# Minibinder mutants against a plasmid stabilization protein

The target was a plasmid stabilization protein from the Bacteroidota/Chlorobiota group.

Target sequence: MYSIEVKKSALKELAQITLPYSRKIVEAIDNLATNPRPEGVKKLKGEEAFRIRVADYRIIYTIEDVIKIVEVQRIRHRKDAYKG

Starting binder: MSVEERAAELIREALEIDPPRLIFDLDISYADAEIILRIAARRYPGIIAEYHPDEGGEMYLMSIIGGRLSVARVVPD

Backbone model:
């Protein structure tokens, strides 16, 4: 089972998202603890990170398998996710 | 003050934030924070909480998911 860490800036992004999307995002992040590479995950080009989709949001995170940590880097709306 | 009375106070404060979120700081134990969060989550499913257990700057994101307490450590950028 992986430990979940969240970058402070990603928490600030999550805090701006209203229900029901914030709930769905938190549920998706929590599920990464037991399944860090869920169906539909994509590895990002040009960085060592993964992306999952939750409604119109993208959750970008890293996986460290040796110490079993998932670290949420960014939470971006669809219109912004492709820029970074 | 009972845990229920503290929950009502903290929930009222949480609702002044948009979108709502609970903030637990040094005067709230981890056990009380979980109880209060569970009370809040019954009415406001998906509400998140920030927990600041000490002056050292440690922070945790807390939520109730499927009846279970989910905790994530918040790390610097």
């Amino acid at each position: 089972m992986y430990s979940i860490e969240v970058k402070k800036s990603a928490l600030k992004e999550l805090a701006q998202i209203t229900l029901p999307y914030s709930r769905k995002i938190v549920e998706a992040i929590d599920n990464l603890a037991t399944n860090p590479r869920p169906e539909g995950v994509k590895k990002l080009k040009g960085e060592e990170a993964f992306r999952i989709r939750v409604a119109d949001y993208r959750i970008i995170y890293t996986i460290e398998d040796v110490i079993k940590i998932v670290e949420v880097q960014r939470i971006r709306h669809r219109k912004d996710a492709y820029k970074g | 003050m009972s845990v229920e009375e503290r929950a009502a106070e903290l929930i009222r404060e949480a609702l002044e934030i948009d979108p709502p979120r609970l903030i637990f700081d040094l005067d709230i134990s981890y056990a009380d924070a979980e109880i209060i969060l569970r009370i809040a989550a019954r009415r406001y499913p998906g509400i998140i909480a920030e927990y600041h257990p000490d002056e050292g700057g440690e922070m945790y994101l807390m939520s109730i998911i499927g009846g279970r307490l989910s905790v994530a450590r918040v790390v610097p950028d």

All structures were modeled, and every effect on binding was a computed estimate, untested by experiment.

## 1. Position 70

The first mutant had threonine in place of the binder's Ser70. Predicted affinity fell, leaving the starting design as the incumbent. Serine, on strand 4, had hydrogen-bonded to target Asp30, whereas threonine only rested against it. The added methyl group may have turned the hydroxyl away from the carboxylate.

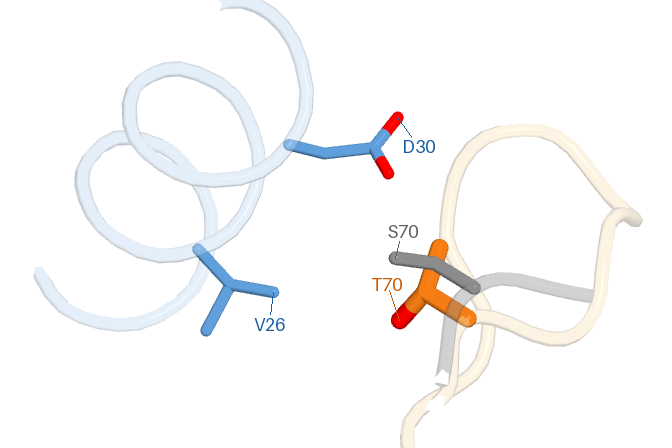
Threonine (orange) in place of Ser70 (gray), with target Val26 and Asp30 (blue). These views use one predicted model apiece and draw its polar contacts as dashes; some don't hold up in repeat predictions, and the text doesn't count them.

## 2. Positions 19, 73, 74 and 76

This mutant carried valine in place of Pro19, histidine in place of Arg73, methionine in place of Val74 and tryptophan in place of Pro76. Predicted affinity fell sharply. In the incumbent, Pro19 lay against target Ala15, Gln16 and Thr18, Arg73 formed a salt bridge with target Glu5, and Val74 touched target Lys8 and Leu11. The mutant could not be placed reliably, so the fate of these contacts was unknown.

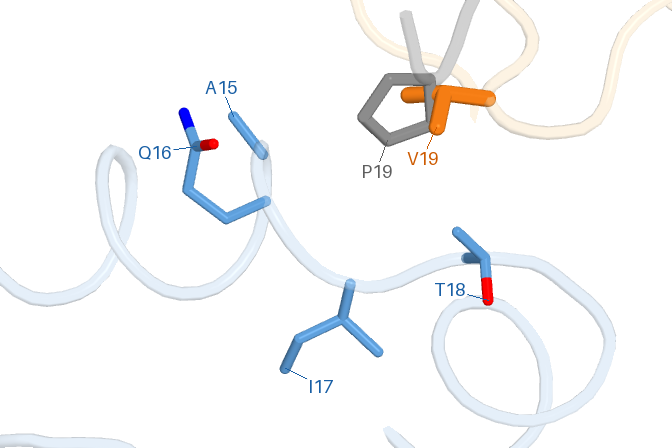
Valine in place of Pro19, with target Ala15 through Thr18.

## 3. Positions 19, 48 and 74

Tyrosine in place of Pro19, valine in place of Ile48 and glutamine in place of Val74 were predicted to diminish binding greatly. No dependable complex emerged. Shortening Ile48 might have loosened its contact with target Leu14, and polar glutamine might have suited target Leu11 poorly.

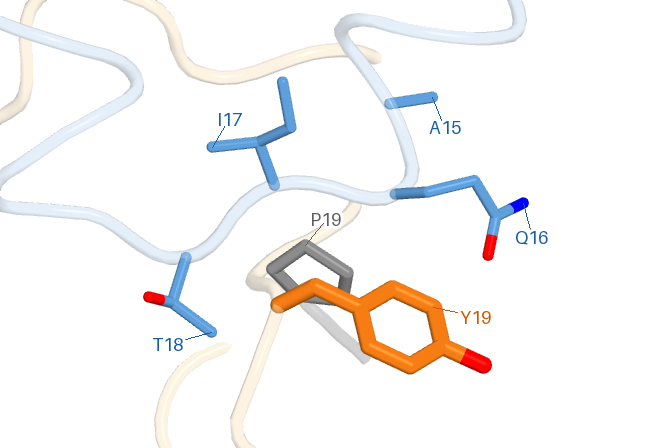
Tyrosine in place of Pro19, with target Ala15 through Thr18.

## 4. Positions 19, 72 and 74

With phenylalanine in place of Pro19, aspartate in place of Ala72 and leucine in place of Val74, predicted affinity fell steeply. The binding geometry was uncertain. Ala72 had sat against target Ile4, a plausibly poor neighbor for a charge, though this mutation was not isolated.

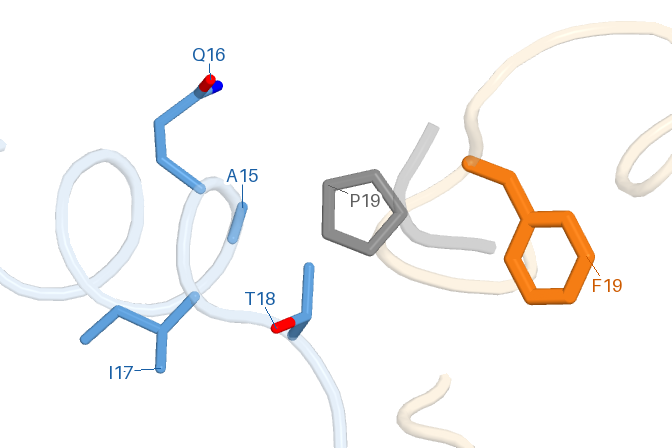
Phenylalanine in place of Pro19, overlaid on the incumbent's pose, with target Ala15 through Thr18.

## 5. Positions 19, 45 and 61

Methionine in place of Pro19 came with isoleucine in place of Pro45 and phenylalanine in place of Leu61. The combination was predicted to diminish binding. The binder shifted: Ile45 met target Leu14, Ser22, Arg23 and Val26, and Phe61 reached that same valine. Met19, however, kept none of proline's steady contacts, and binder Met59 left target Leu11. The new hydrophobic packing apparently did not compensate.

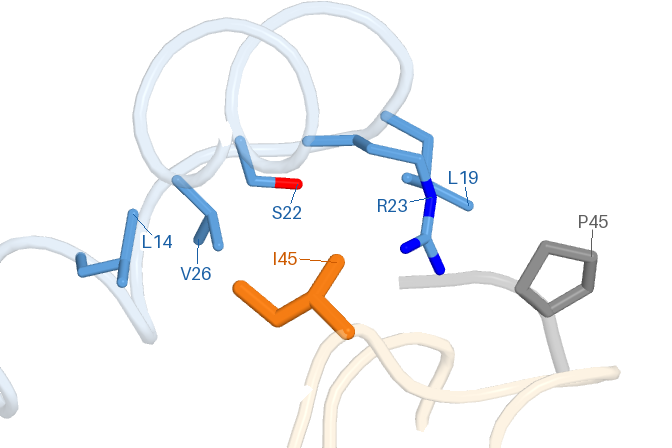
Isoleucine in place of Pro45, with the old binder overlaid on the new pose, near target Leu14, Leu19, Ser22, Arg23 and Val26.

## 6. Position 68

Threonine in place of Arg68 lowered predicted affinity. Arginine had formed a salt bridge from strand 4 to target Asp30, while the short, neutral threonine made no lasting contact. Losing that charge pair was the likely cost.

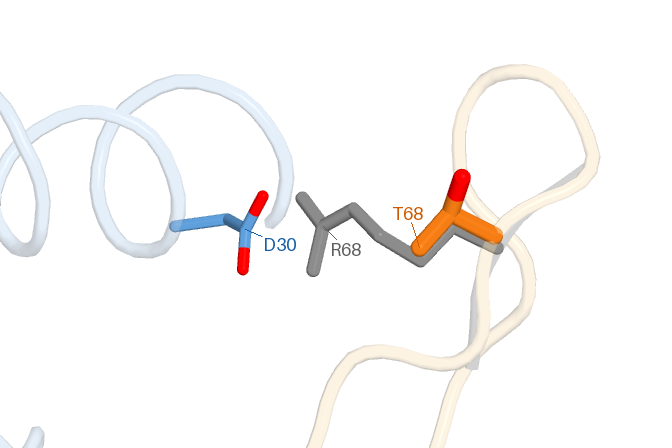
Threonine in place of Arg68, with target Asp30.

## 7. Positions 19, 21, 73 and 74

The mutations were tyrosine in place of Pro19, asparagine in place of Arg21, histidine in place of Arg73 and isoleucine in place of Val74. Predicted affinity fell. Of proline's partners, Tyr19 kept only target Ala15, which Asn21 now merely grazed. His73 preserved the backbone hydrogen bonds to target Ile4 and Val6 but lost the salt bridge, while Ile74 added contact with target Val6. No single mutation could be blamed.

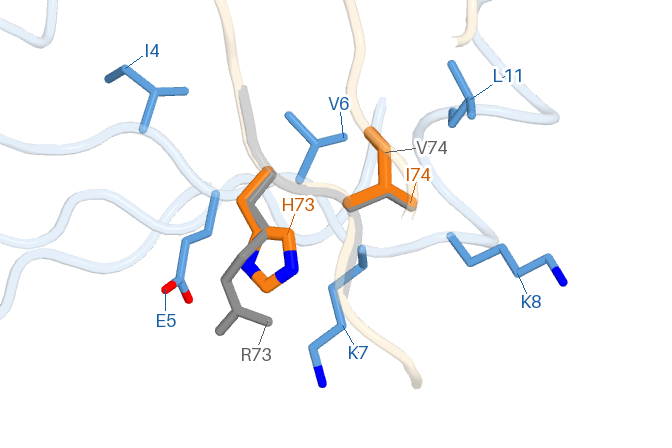
Histidine in place of Arg73 and isoleucine in place of Val74, with target Ile4 through Lys8 and Leu11.

## 8. Position 77

Tryptophan in place of Asp77 was predicted to diminish binding severely. The binder's terminal aspartate had hydrogen-bonded to both the backbone and side chain of target Ser9, whereas tryptophan only brushed target Lys7. A bulky indole cannot accept hydrogen bonds as a carboxylate does, which probably cost this end its anchor.

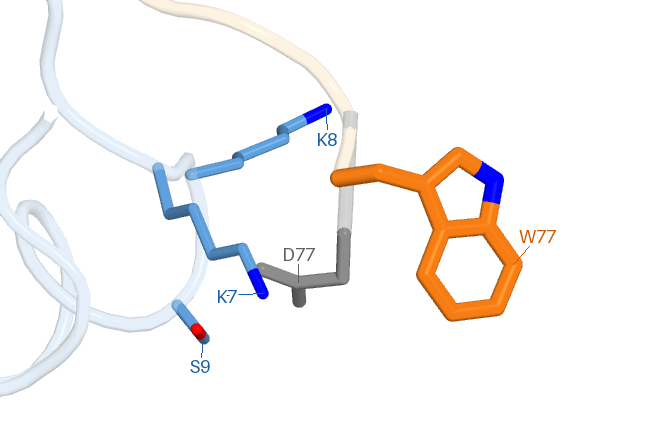
Tryptophan in place of Asp77, with target Lys7, Lys8 and Ser9.

## 9. Positions 21, 46, 48 and 74

This mutant combined serine in place of Arg21, alanine in place of Gly46, histidine in place of Ile48 and leucine in place of Val74. Predicted affinity fell a long way, and the model gave no trustworthy arrangement. Polar histidine beside target Leu14, or differently branched leucine beside target Leu11, could have disturbed the hydrophobic fit.

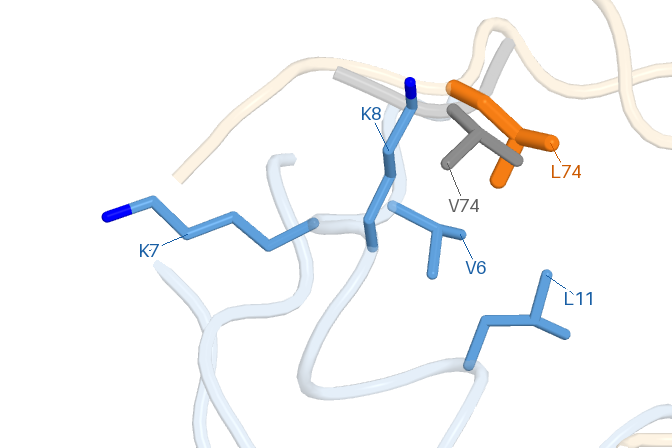
Leucine in place of Val74, with target Val6, Lys7, Lys8 and Leu11.

## 10. Position 4

With alanine in place of the binder's Glu4, predicted affinity fell. Neither residue at this helix 1 position engaged the target steadily, so the contacts offered no explanation.

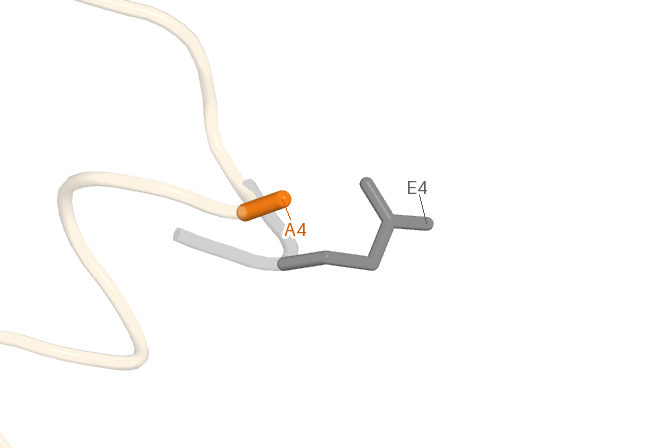
Alanine in place of Glu4, with no target residue close enough to draw.

## 11. Position 59

With glutamate in place of Met59, predicted affinity rose, and this mutant became the incumbent. Methionine, on strand 3, had leaned on target Leu11; glutamate instead formed a salt bridge with target Lys8. Binder Glu50 also came against that leucine, so the design seemingly gained a charge pair at little cost in packing.

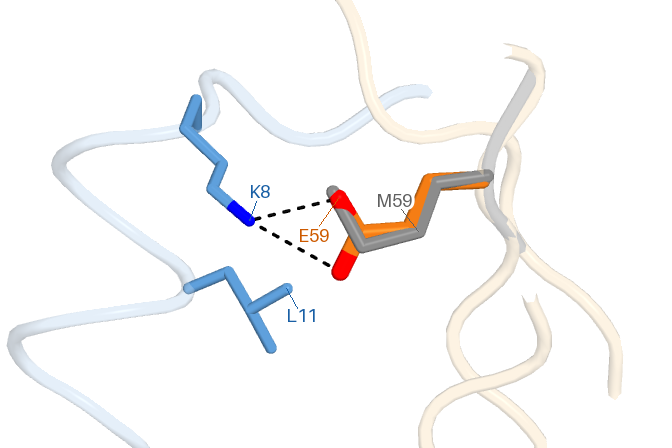
Glutamate in place of Met59, with target Lys8 and Leu11.

## 12. Positions 68, 74 and 77

Asparagine in place of Arg68, aspartate in place of Val74 and serine in place of Asp77 sent predicted affinity far below the new incumbent's. No reliable binding mode was found. The mutations plausibly weakened the polar links to target Asp30 and Ser9 while putting a charge beside target Leu11.

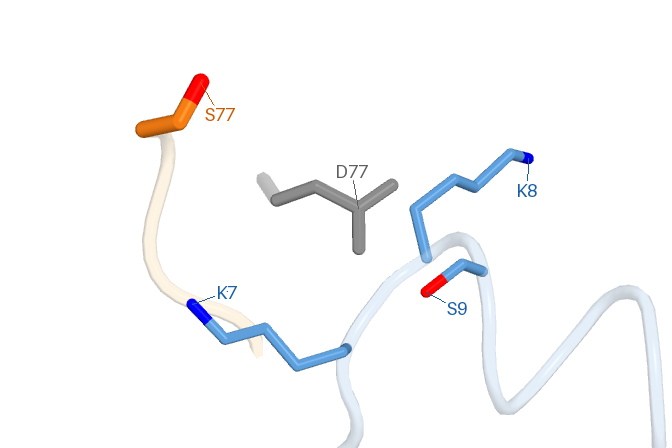
Serine in place of Asp77, overlaid on the incumbent's pose, with target Lys7, Lys8 and Ser9.

## 13. Positions 17, 39 and 65

The binder received leucine in place of Ile17, glutamate in place of Ile39 and valine in place of Ile65. Together they were predicted to boost binding, and all were carried forward. Only position 65 touched the target consistently, its smaller valine keeping target Glu27 and Asp30 but releasing Val26. Elsewhere, binder Tyr44 reached target Leu19, and target Ala15 traded binder Arg21 for Ile48. A subtle resettling may have helped, but the responsible mutation remained unclear.

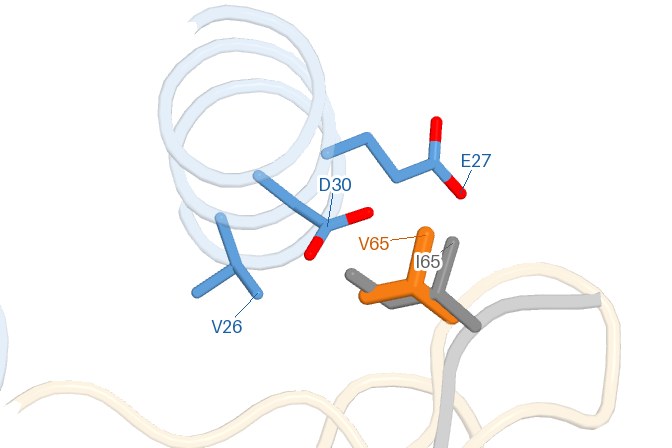
Valine in place of Ile65, with target Val26, Glu27 and Asp30.

## 14. Positions 68, 73 and 77

Alanine in place of Arg68, alanine in place of Arg73 and lysine in place of Asp77 were predicted to diminish binding greatly. The complex was too uncertain to read. Alanines could not have kept the salt bridges to target Asp30 and Glu5, however, and lysine reversed the charge that had faced target Ser9.

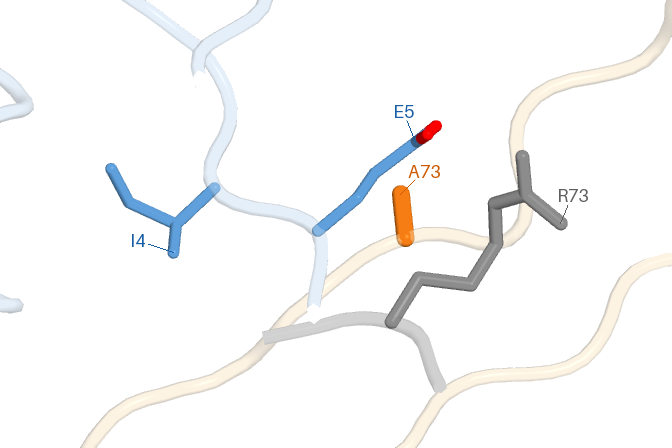
Alanine in place of Arg73, overlaid on the incumbent's pose, with target Ile4 and Glu5.

## 15. Position 4

Arginine in place of Glu4 left predicted affinity essentially unchanged, and the incumbent stayed. This binder position again had no stable target partner. Since charge reversal was tolerated, lost negative charge seemed an unlikely explanation for the earlier alanine result.

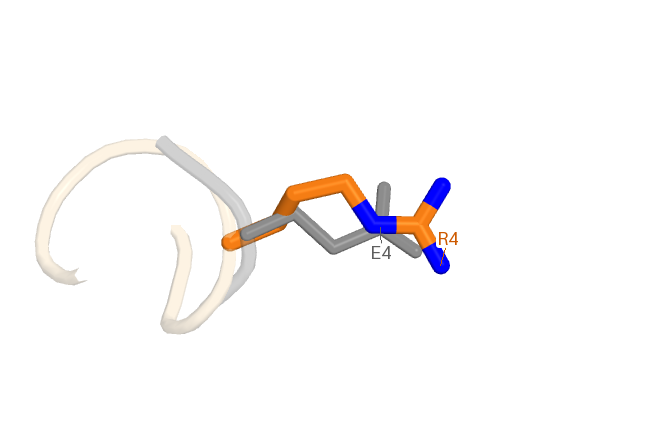
Arginine in place of Glu4, with no target residue close enough to draw.

## 16. Positions 19, 45 and 73

With alanine in place of Pro19, leucine in place of Pro45 and aspartate in place of Arg73, predicted affinity fell sharply. The binder's placement was unresolved. Removing the prolines might have loosened their loops, and aspartate might have repelled target Glu5.

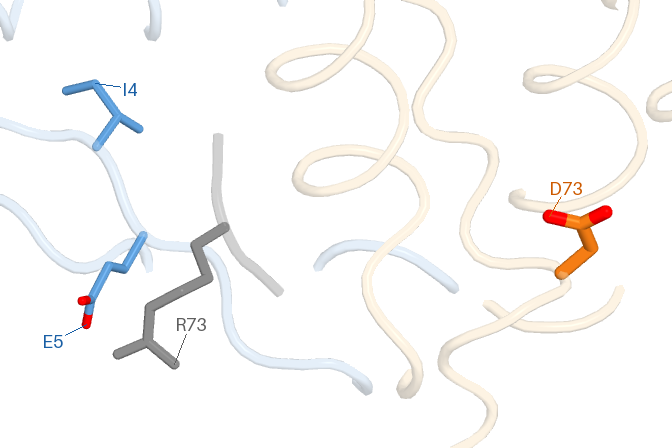
Aspartate in place of Arg73, overlaid on the incumbent's pose, with target Ile4 and Glu5.

## 17. Positions 26, 50, 63 and 73

This mutant had alanine in place of Leu26, methionine in place of Glu50, threonine in place of Ser63 and valine in place of Arg73. Predicted affinity rose, making it the incumbent. Met50 offered target Leu11 a nonpolar partner, and Thr63 settled against target Val26, which serine had scarcely reached. Val73, a good strand former, gave up the salt bridge to target Glu5 but kept the backbone pairing. Binder Pro45 gained contact with target Arg23, while binder position 26 stayed out of the interface. Better hydrophobic matching was a plausible cause, though no mutation was tested alone.

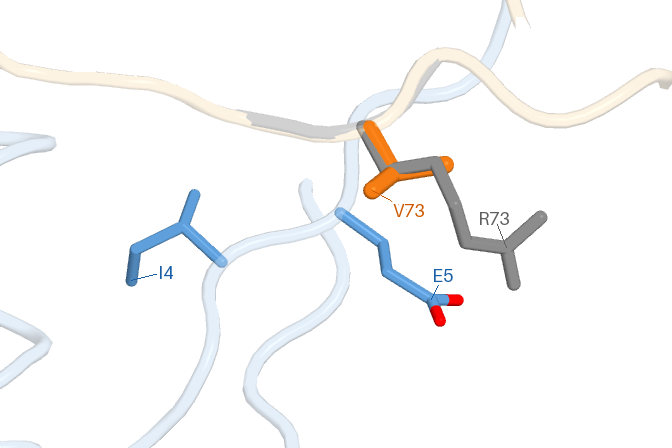
Valine in place of Arg73, with target Ile4 and Glu5.

## 18. Positions 61, 65 and 74

Phenylalanine in place of Leu61, isoleucine in place of Val65 and alanine in place of Val74 were predicted to diminish binding severely. Both larger residues reached target Val26, and Phe61 also met target Leu14, which binder Ile48 released. Ala74 only skimmed target Lys8 and Leu11, and binder Pro76 lost its backbone hydrogen bond to target Lys7. A looser strand 4 may have outweighed the added packing.

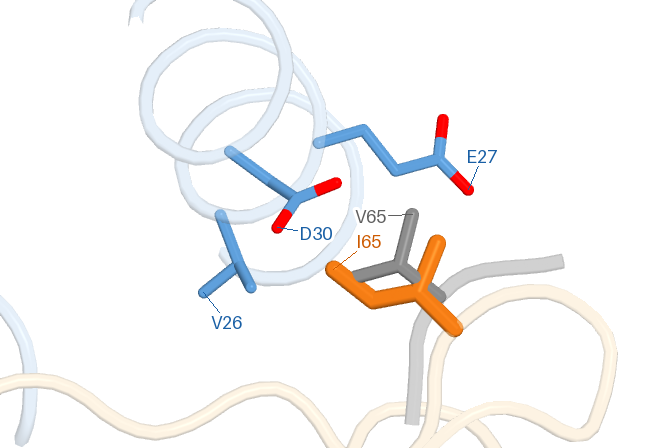
Isoleucine in place of Val65, with target Val26, Glu27 and Asp30.

## Final design

The best design was mutant 17, which included the mutations of mutants 11 and 13. Its predicted affinity was far above the starting binder's, and its interface was modeled with confidence.

Final binder: MSVEERAAELIREALELDPPRLIFDADISYADAEIILREAARRYPGIIAMYHPDEGGEEYLMTIVGGRLSVAVVVPD

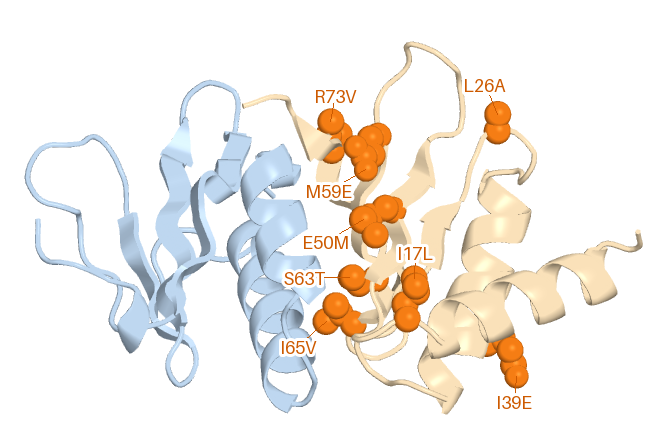
The final complex, with the target pale blue, the binder pale orange and side chains that differ from the start as orange spheres.

## What the predictions favored

The predictions favored a binder whose strand 4 paired, through the backbone at positions 73 and 75, with target Ile4, Val6 and Lys8. The salt bridge from position 73 appeared dispensable, at least alongside other mutations.

Single mutations gave the clearest support for polar anchors: aspartate at 77 for target Ser9, glutamate at 59 for target Lys8, and arginine at 68 and serine at 70 for target Asp30. Between these, the favored design set nonpolar Met50, Leu61 and Val74 against target Leu11, and Ile48 against target Leu14 and Ala15. Compact Thr63 met target Val26, Val65 met target Glu27 and Asp30, and Pro19 covered target Ala15, Gln16 and Thr18.

The predictions argued against tryptophan at 77 and threonine at 68 or 70. Every mutant that replaced Pro19 or Val74, or put phenylalanine at 61, also lost predicted affinity, although those mutations always came with others. Overall, the models favored keeping the polar anchors and fitting modestly sized side chains between them over adding aromatic bulk.